# Substitutions in a minibinder against an ASCH domain-containing protein

The target is an ASCH domain-containing protein from Acidobacteriota.

Target sequence: MEKADLIQNFWDEFCKNNPEINSDEPYQVWFFHHNRESAKKLVELVLQGKKKATASLAEANESDFGDGGIVGGYSVVTDFDGNPQCVIQTTEIRQLPFIEVDAQFAFDEGEGDQTLEDWRRGHRKFFTECCRKSSVEFDESRLINCKRFKLLFPKL

Starting binder sequence: QLFDYEEIDLFVFRKIFFAFLAEKGYNYSPDGYSVQEVVIEFYLFDEERQKELYEFYQEHKEEYQ

In silico complex, binder last:
Amino acid sequence: MEKADLIQNFWDEFCKNNPEINSDEPYQVWFFHHNRESAKKLVELVLQGKKKATASLAEANESDFGDGGIVGGYSVVTDFDGNPQCVIQTTEIRQLPFIEVDAQFAFDEGEGDQTLEDWRRGHRKFFTECCRKSSVEFDESRLINCKRFKLLFPKL
Amino acid sequence: QLFDYEEIDLFVFRKIFFAFLAEKGYNYSPDGYSVQEVVIEFYLFDEERQKELYEFYQEHKEEYQ
Repeated sequence: MEKADLIQNFWDEFCKNNPEINSDEPYQVWFFHHNRESAKKLVELVLQGKKKATASLAEANESDFGDGGIVGGYSVVTDFDGNPQCVIQTTEIRQLPFIEVDAQFAFDEGEGDQTLEDWRRGHRKFFTECCRKSSVEFDESRLINCKRFKLLFPKL
Repeated sequence: QLFDYEEIDLFVFRKIFFAFLAEKGYNYSPDGYSVQEVVIEFYLFDEERQKELYEFYQEHKEEYQ
């Protein structure tokens, strides 16, 4: 079965269970992080109800687009290999300097020990590497897209 | 599987993806496409196109490090 069919079938199954949603609604398709292990860990946290937020660089660079997602927008989140895992809906988008990301957002992202200190340590390392690979400098004034979302399919 | 090794640099792959499209006559701007979305677009190609891009990647991956 082609990957495109697999993704479309997953979306259609979601729509069968949520008939109020038009099957022609646009949706994004993506996965978390940059490797197979992390993509799996993070989507499992979503499926467990622990991860309800995600952070990305807001500025234009090769590793981070301006995020075509909108509040109310749908995403099919896959594993690293493009196998659909869940449908989420964006509920909030805030652009904040890295230094201004707060403890509640760090907790809602559901990663590590969920403290702000751990969030900052991990994300500073991650965003520094992303910026380096895109030939730009990371500093703590860089804008972060701080997105919250809810899991729509499968239901817990 | 195309990405059998977790060590593939998705940033390099993204650069090669757009270079491949340009060789085919498609001059898309890279802006607005994350490394993850590029990988998904690759998975949405048919099998023949995936093979062509994989071979192009193998030929060029050292050039774009």

The structures and binding effects described here may look plausible, but all are computed and none is measured.

## 1. F11->Y + R14->N + F45->H

With F11->Y + R14->N + F45->H, predicted affinity decreases sharply from that of the starting design. Binder F11, in the first helix, originally rests against target H34, S63, C130 and K133, while binder R14 hydrogen-bonds to the backbone of target E62. Binder F45 has no steady partner. The mutant cannot be placed reliably on the target, so blaming the helix substitutions is only an inference.

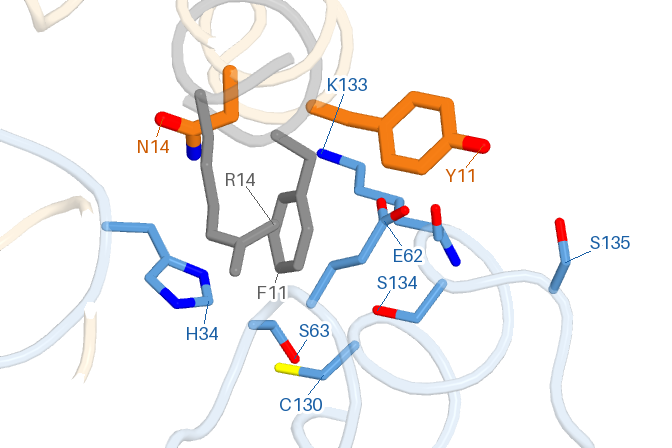
F11->Y + R14->N laid onto the starting pose, with old side chains in gray, new ones in orange and target residues, including H34, E62 and K133, in blue. Only one of the repeated predictions is pictured each time, with dashes for its possible hydrogen bonds; a bond that most other predictions lack is treated as absent in the text.

## 2. L10->F

L10->F alone gives a far poorer predicted binder than the start. The leucine, also in the first helix, sits against target F31, H34 and F80. Phenylalanine might seem a natural match for these rings, yet no dependable binding mode emerges. The bulkier, stiffer side chain probably does not fit.

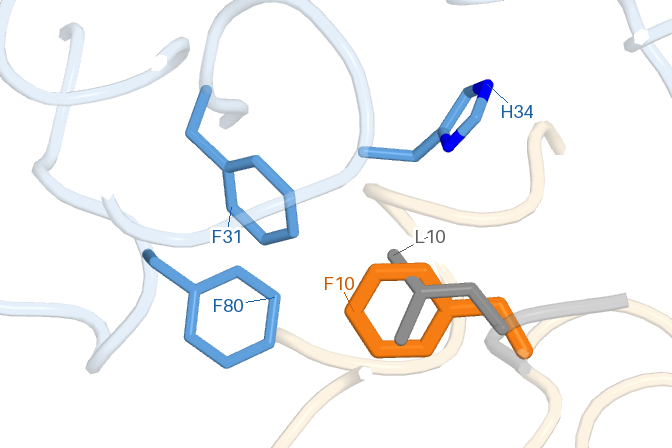
L10->F beside target F31, H34 and F80.

## 3. F11->N + K15->Q + Q36->N

The mutant F11->N + K15->Q + Q36->N badly underperforms the start in silico. Binder Q36, in the second helix, lies on target F31 and hydrogen-bonds to the backbone of target H33, which the shorter asparagine may not reach. Binder position 11 loses a broad nonpolar face, whereas K15 has little contact to lose. With the mutant's placement uncertain, these effects cannot be separated.

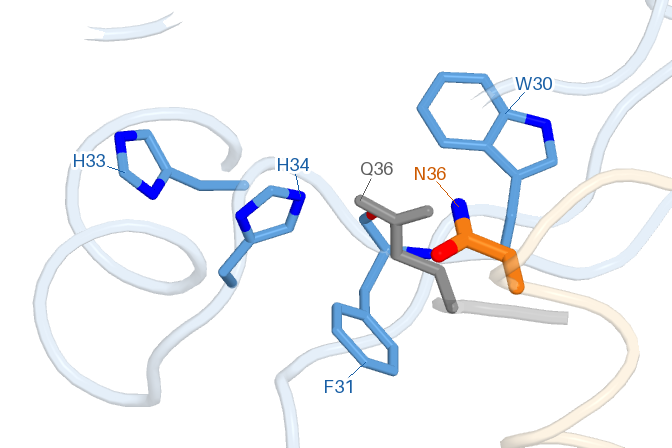
Q36->N laid onto the starting pose, near target F31, H33 and H34.

## 4. K15->R + D31->S + E37->Q

Predicted affinity increases with K15->R + D31->S + E37->Q, and this mutant becomes the running best. All three original residues make little or no contact. Now binder R15 forms a salt bridge with target D64 and a hydrogen bond to the backbone of target K133. In the loop between the helices, binder S31 hydrogen-bonds to target E59, and in the second helix Q37 bonds to the backbone of target D67.

Removing two negative charges plausibly suits this acidic stretch, though no substitution can be credited alone. The binder also shifts: its R14 gains contact with target D64, while its D9 loses a salt bridge to target K133.

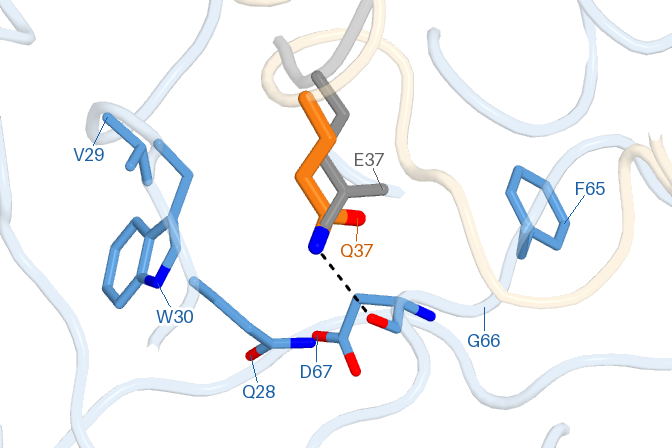
E37->Q with target Q28, V29, W30 and D67.

## 5. L10->A + I40->F + L44->M

Combining L10->A + I40->F + L44->M produces a much poorer predicted binder. In the running best, L10 touches target H34, I40 meets target V29 and F31, and L44 leans on target K3 and A4. The replacements are all nonpolar, but the mutant has no reliable docking position. Shape is a likely problem, since alanine removes packing surface and phenylalanine demands extra room.

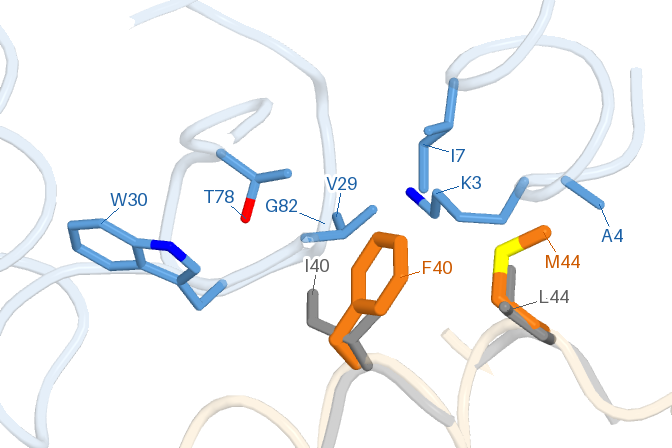
I40->F + L44->M laid onto the earlier pose, near target K3, A4, V29 and T78.

## 6. Y5->F + A22->K + G32->K

Y5->F + A22->K + G32->K outperforms the running best in silico, and all three substitutions are carried forward. Binder F5 lies against target F80 just as the tyrosine does, K22 finds no steady partner, and K32 only grazes target G66 and D67. These contacts do not explain the gain. Small adjustments elsewhere may matter: binder S31 gains a backbone hydrogen bond with target D67, although binder S34 and Q37 lose their bonds to the same target loop.

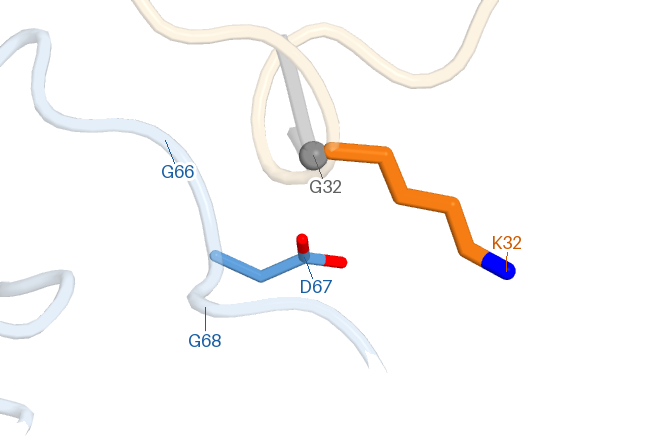
G32->K next to target G66, D67 and G68.

## 7. F11->Y + I40->V + E41->L

Predicted affinity decreases with F11->Y + I40->V + E41->L. Binder F11 nestles among target H34, D64, F65, C130 and K133, but tyrosine keeps only K133, perhaps because its hydroxyl is hard to accommodate there. Binder V40 trades target T78 for W30, and position 41 makes no steady contact either way. The lost packing points to Y11, though this mutant alone cannot establish that.

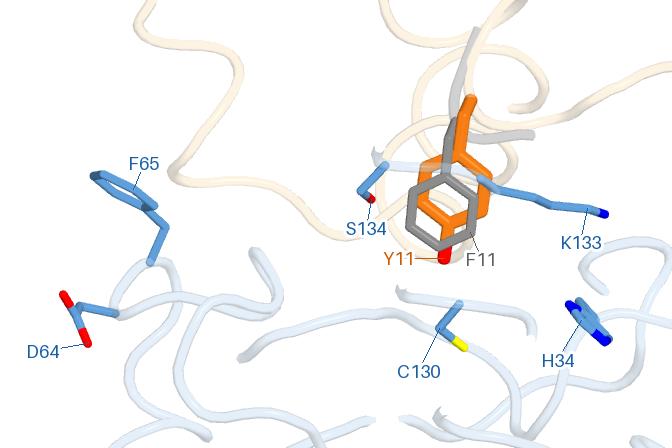
F11->Y among target H34, D64, F65, C130 and K133.

## 8. I40->V

On its own, I40->V yields a better predicted binder and is kept. The valine, in the second helix, still touches target V29 and F31 and again exchanges T78 for W30. Nearby, binder Q37 gains packing against target W30, binder K32 reaches target G68, and binder S34 recovers its backbone hydrogen bond with target G66.

A side chain shorter by one carbon may let the helix settle more closely against the target strand. The result also implies that the loss in mutant 7 comes from F11->Y, E41->L or both.

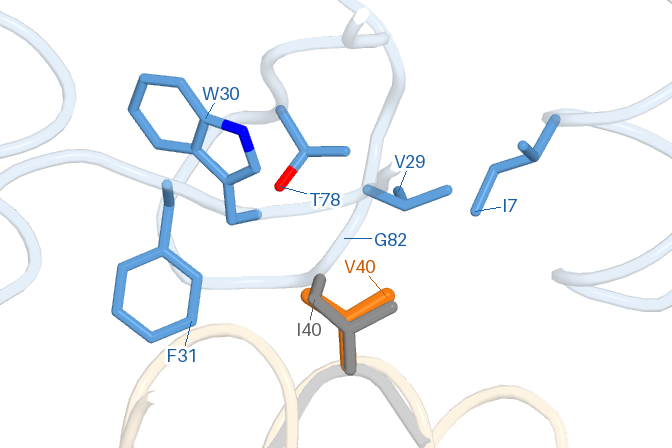
I40->V facing target V29, W30, F31 and T78.

## 9. Q37->D

The single substitution Q37->D underperforms the new running best in silico. Glutamine lies against target W30 and D67 and hydrogen-bonds to the D67 backbone, whereas aspartate merely brushes target V29 and W30. The bond between binder S34 and target G66 also disappears. Aspartate is shorter, lacks the amide donor and brings negative charge toward an acidic loop, any of which could account for the decline.

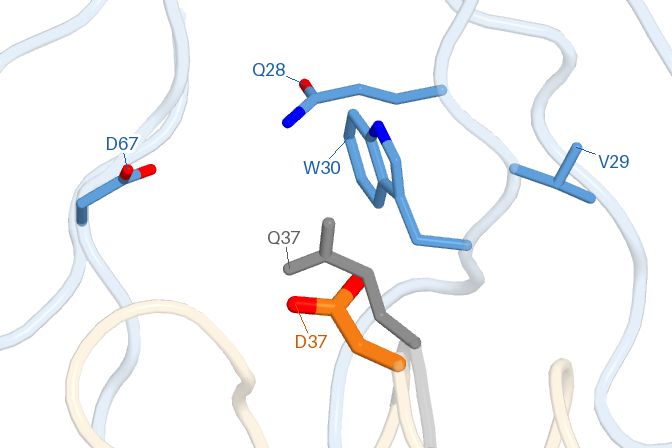
Q37->D near target V29, W30 and D67.

## 10. F5->Y + Y33->R + Q36->R

For F5->Y + Y33->R + Q36->R, predicted affinity decreases steeply. The binder's new R36 spreads along target F31 through H34 but lacks glutamine's hydrogen bond to the H33 backbone, so wider contact need not mean better contact. Binder Y5 stays on target F80, and position 33 remains peripheral. Elsewhere, binder Y43 loses its packing against target F80, and binder E47 comes close to the like-charged target E2. Several of these changes could contribute.

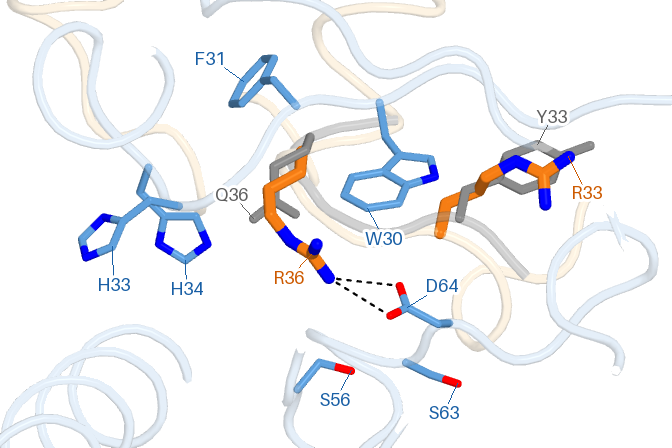
Q36->R + Y33->R with target F31, H33, H34 and S63.

## 11. E6->D + S31->R + Y33->F

The mutant E6->D + S31->R + Y33->F is a poorer predicted binder than the running best. Binder D6 retains the salt bridge to target R36 but gives up glutamate's bond to that residue's backbone and its packing against target N35 and F80. Binder R31 loses serine's hydrogen bonds with target E59 and D67, while F33 makes only glancing contact.

The whole binder shifts, and its F11 leaves target D64 and F65. Positive charge near the acidic loop is apparently not enough if the close fit is lost.

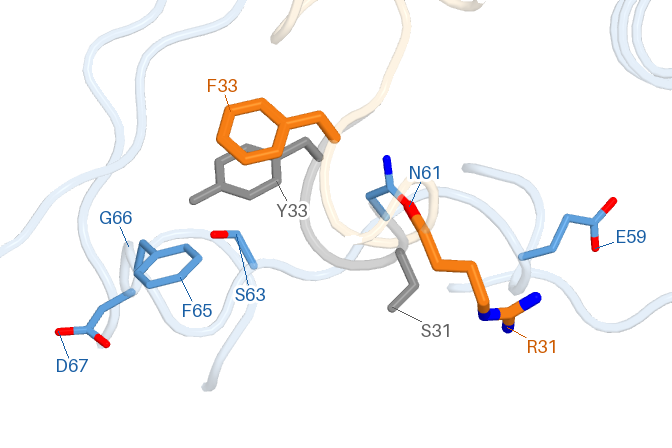
S31->R + Y33->F near target E59, N61, S63 and D67.

## 12. F5->M + V35->Q + Y43->I

In silico, F5->M + V35->Q + Y43->I underperforms by a wide margin. Binder Y43, late in the second helix, fits against target K3, F80, D81 and G82 and hydrogen-bonds to the F80 backbone. Isoleucine, with neither ring nor hydroxyl, retains only K3 and D81. Binder Q35 loses valine's contact with target H34, while M5 still reaches target F80. The losses at positions 35 and 43 are both plausible causes.

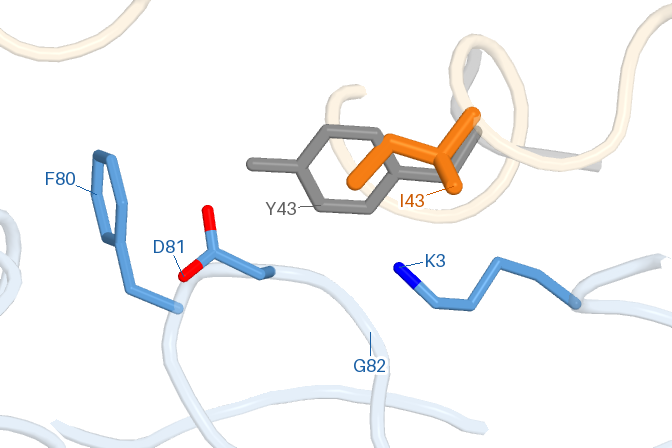
Y43->I against target K3, F80, D81 and G82.

## 13. R15->E + Y33->F + V40->I

Introducing R15->E + Y33->F + V40->I decreases predicted affinity. The charge reversal at binder position 15 removes the salt bridge to target D64 and the bond to the target K133 backbone. Binder I40 gives up target W30, undoing the favorable change of mutant 8, and F33 has no steady contact. The reversal and the return to isoleucine probably both cost something.

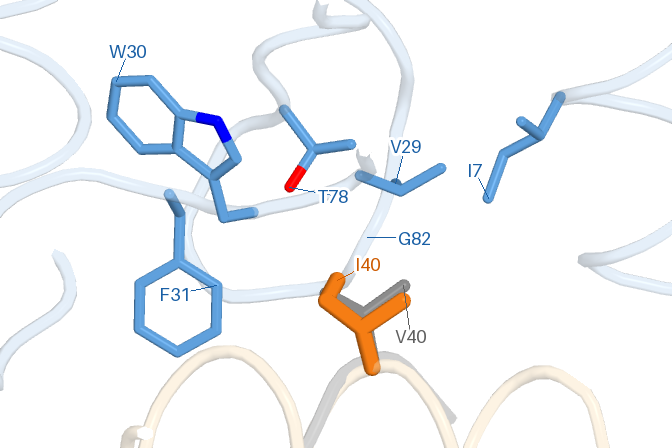
V40->I beside target V29, W30, F31 and T78.

## 14. K32->N + V35->Y + Y43->D

K32->N + V35->Y + Y43->D makes a far poorer predicted binder. Binder Y35 keeps contact with target H34 and adds a hydrogen bond to the target H33 backbone, but N32 loses target G68, and D43 scarcely reaches target K3 and D81. Giving up tyrosine's packing and hydrogen bond while placing an acid near target D81 probably outweighs anything gained at position 35.

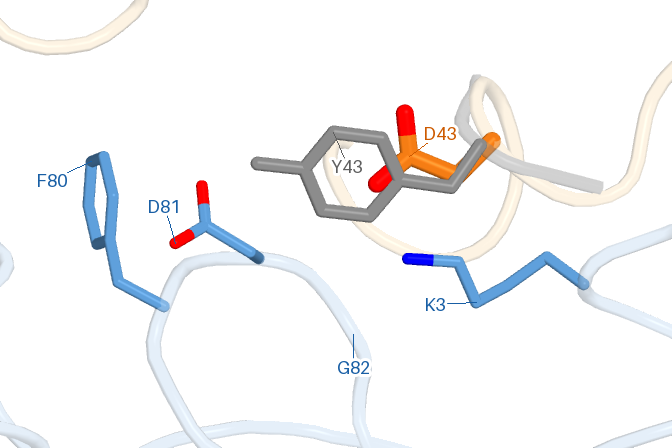
Y43->D with target K3, F80, D81 and G82.

## 15. Q37->R + V40->W + Y43->N

A large decrease in predicted affinity follows Q37->R + V40->W + Y43->N. No trustworthy bound arrangement emerges, so only the old contacts offer clues. Tryptophan probably crowds target V29, W30 and F31, where even isoleucine fares worse than valine. The other substitutions remove binder side chains that bond to the target backbone at D67 and F80.

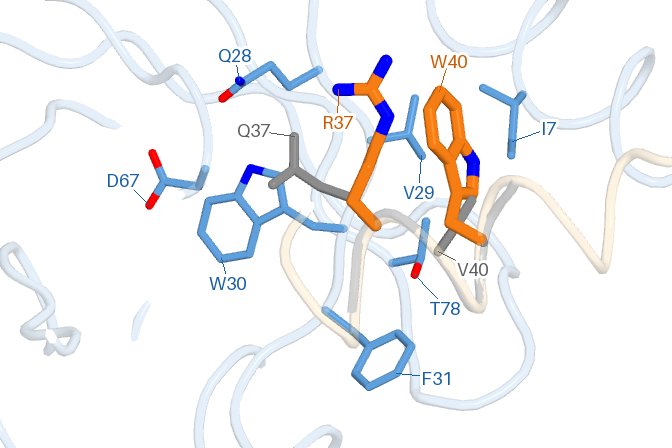
V40->W + Q37->R laid onto the earlier pose, near target V29, W30, F31 and D67.

## 16. Y43->L

With Y43->L alone, the design underperforms the running best in silico. Leucine touches only target D81, losing K3, G82 and both the packing and the hydrogen bond at F80. Farther away, binder S34 and Q37 lose their bonds to target G66 and D67. Nonpolar bulk seems insufficient here, though the roles of tyrosine's ring and hydroxyl are not separated.

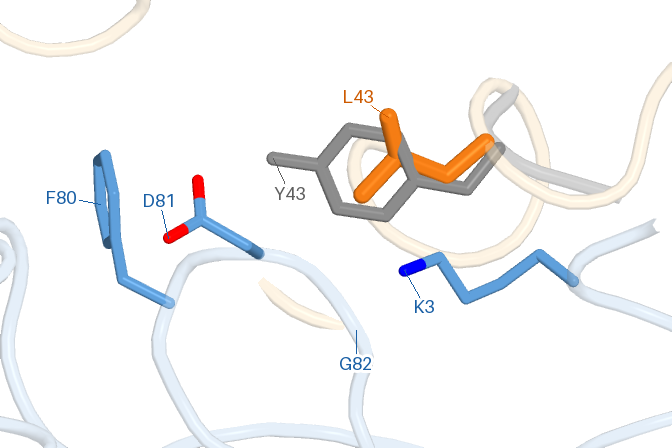
Y43->L near target K3, F80, D81 and G82.

## What this target wants from a binder

The overall best is mutant 8, a far better predicted binder than the start. It carries Y5->F + K15->R + A22->K + D31->S + G32->K + E37->Q + I40->V.

Final sequence: QLFDFEEIDLFVFRRIFFAFLKEKGYNYSPSKYSVQQVVVEFYLFDEERQKELYEFYQEHKEEYQ

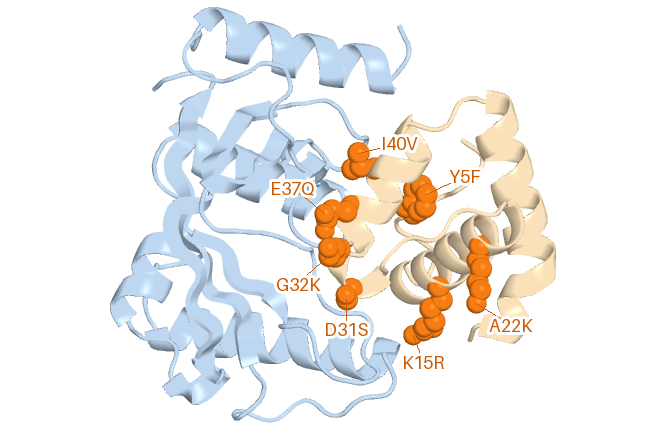
The whole final complex, with the target in pale blue, the binder in pale orange and side chains that differ from the start as orange spheres.

The predictions favor closely fitted packing. Single substitutions support leucine at binder position 10 against target H34, a compact valine at 40 on target V29, W30 and F31, and tyrosine at 43 beside target K3 and F80 through G82. Combined substitutions suggest keeping phenylalanine at 11, among target H34, F65, C130 and K133.

Along the target's acidic loop, they favor neutral hydrogen-bonding groups and well-placed positive charge: binder S31 for target E59, binder Q37 for target D67, and binder R14 and R15 for target D64. Elsewhere, binder E6 pairs with target R36, and binder Q36 bonds to the target H33 backbone. Of these polar residues, only Q37 is tested alone.

In the binder, the predictions argue against extra bulk at 10 or 40, aspartate at 37 and replacing Y43. Less directly, they also discourage acids at 15 and 31 and arginine at 31 or 36.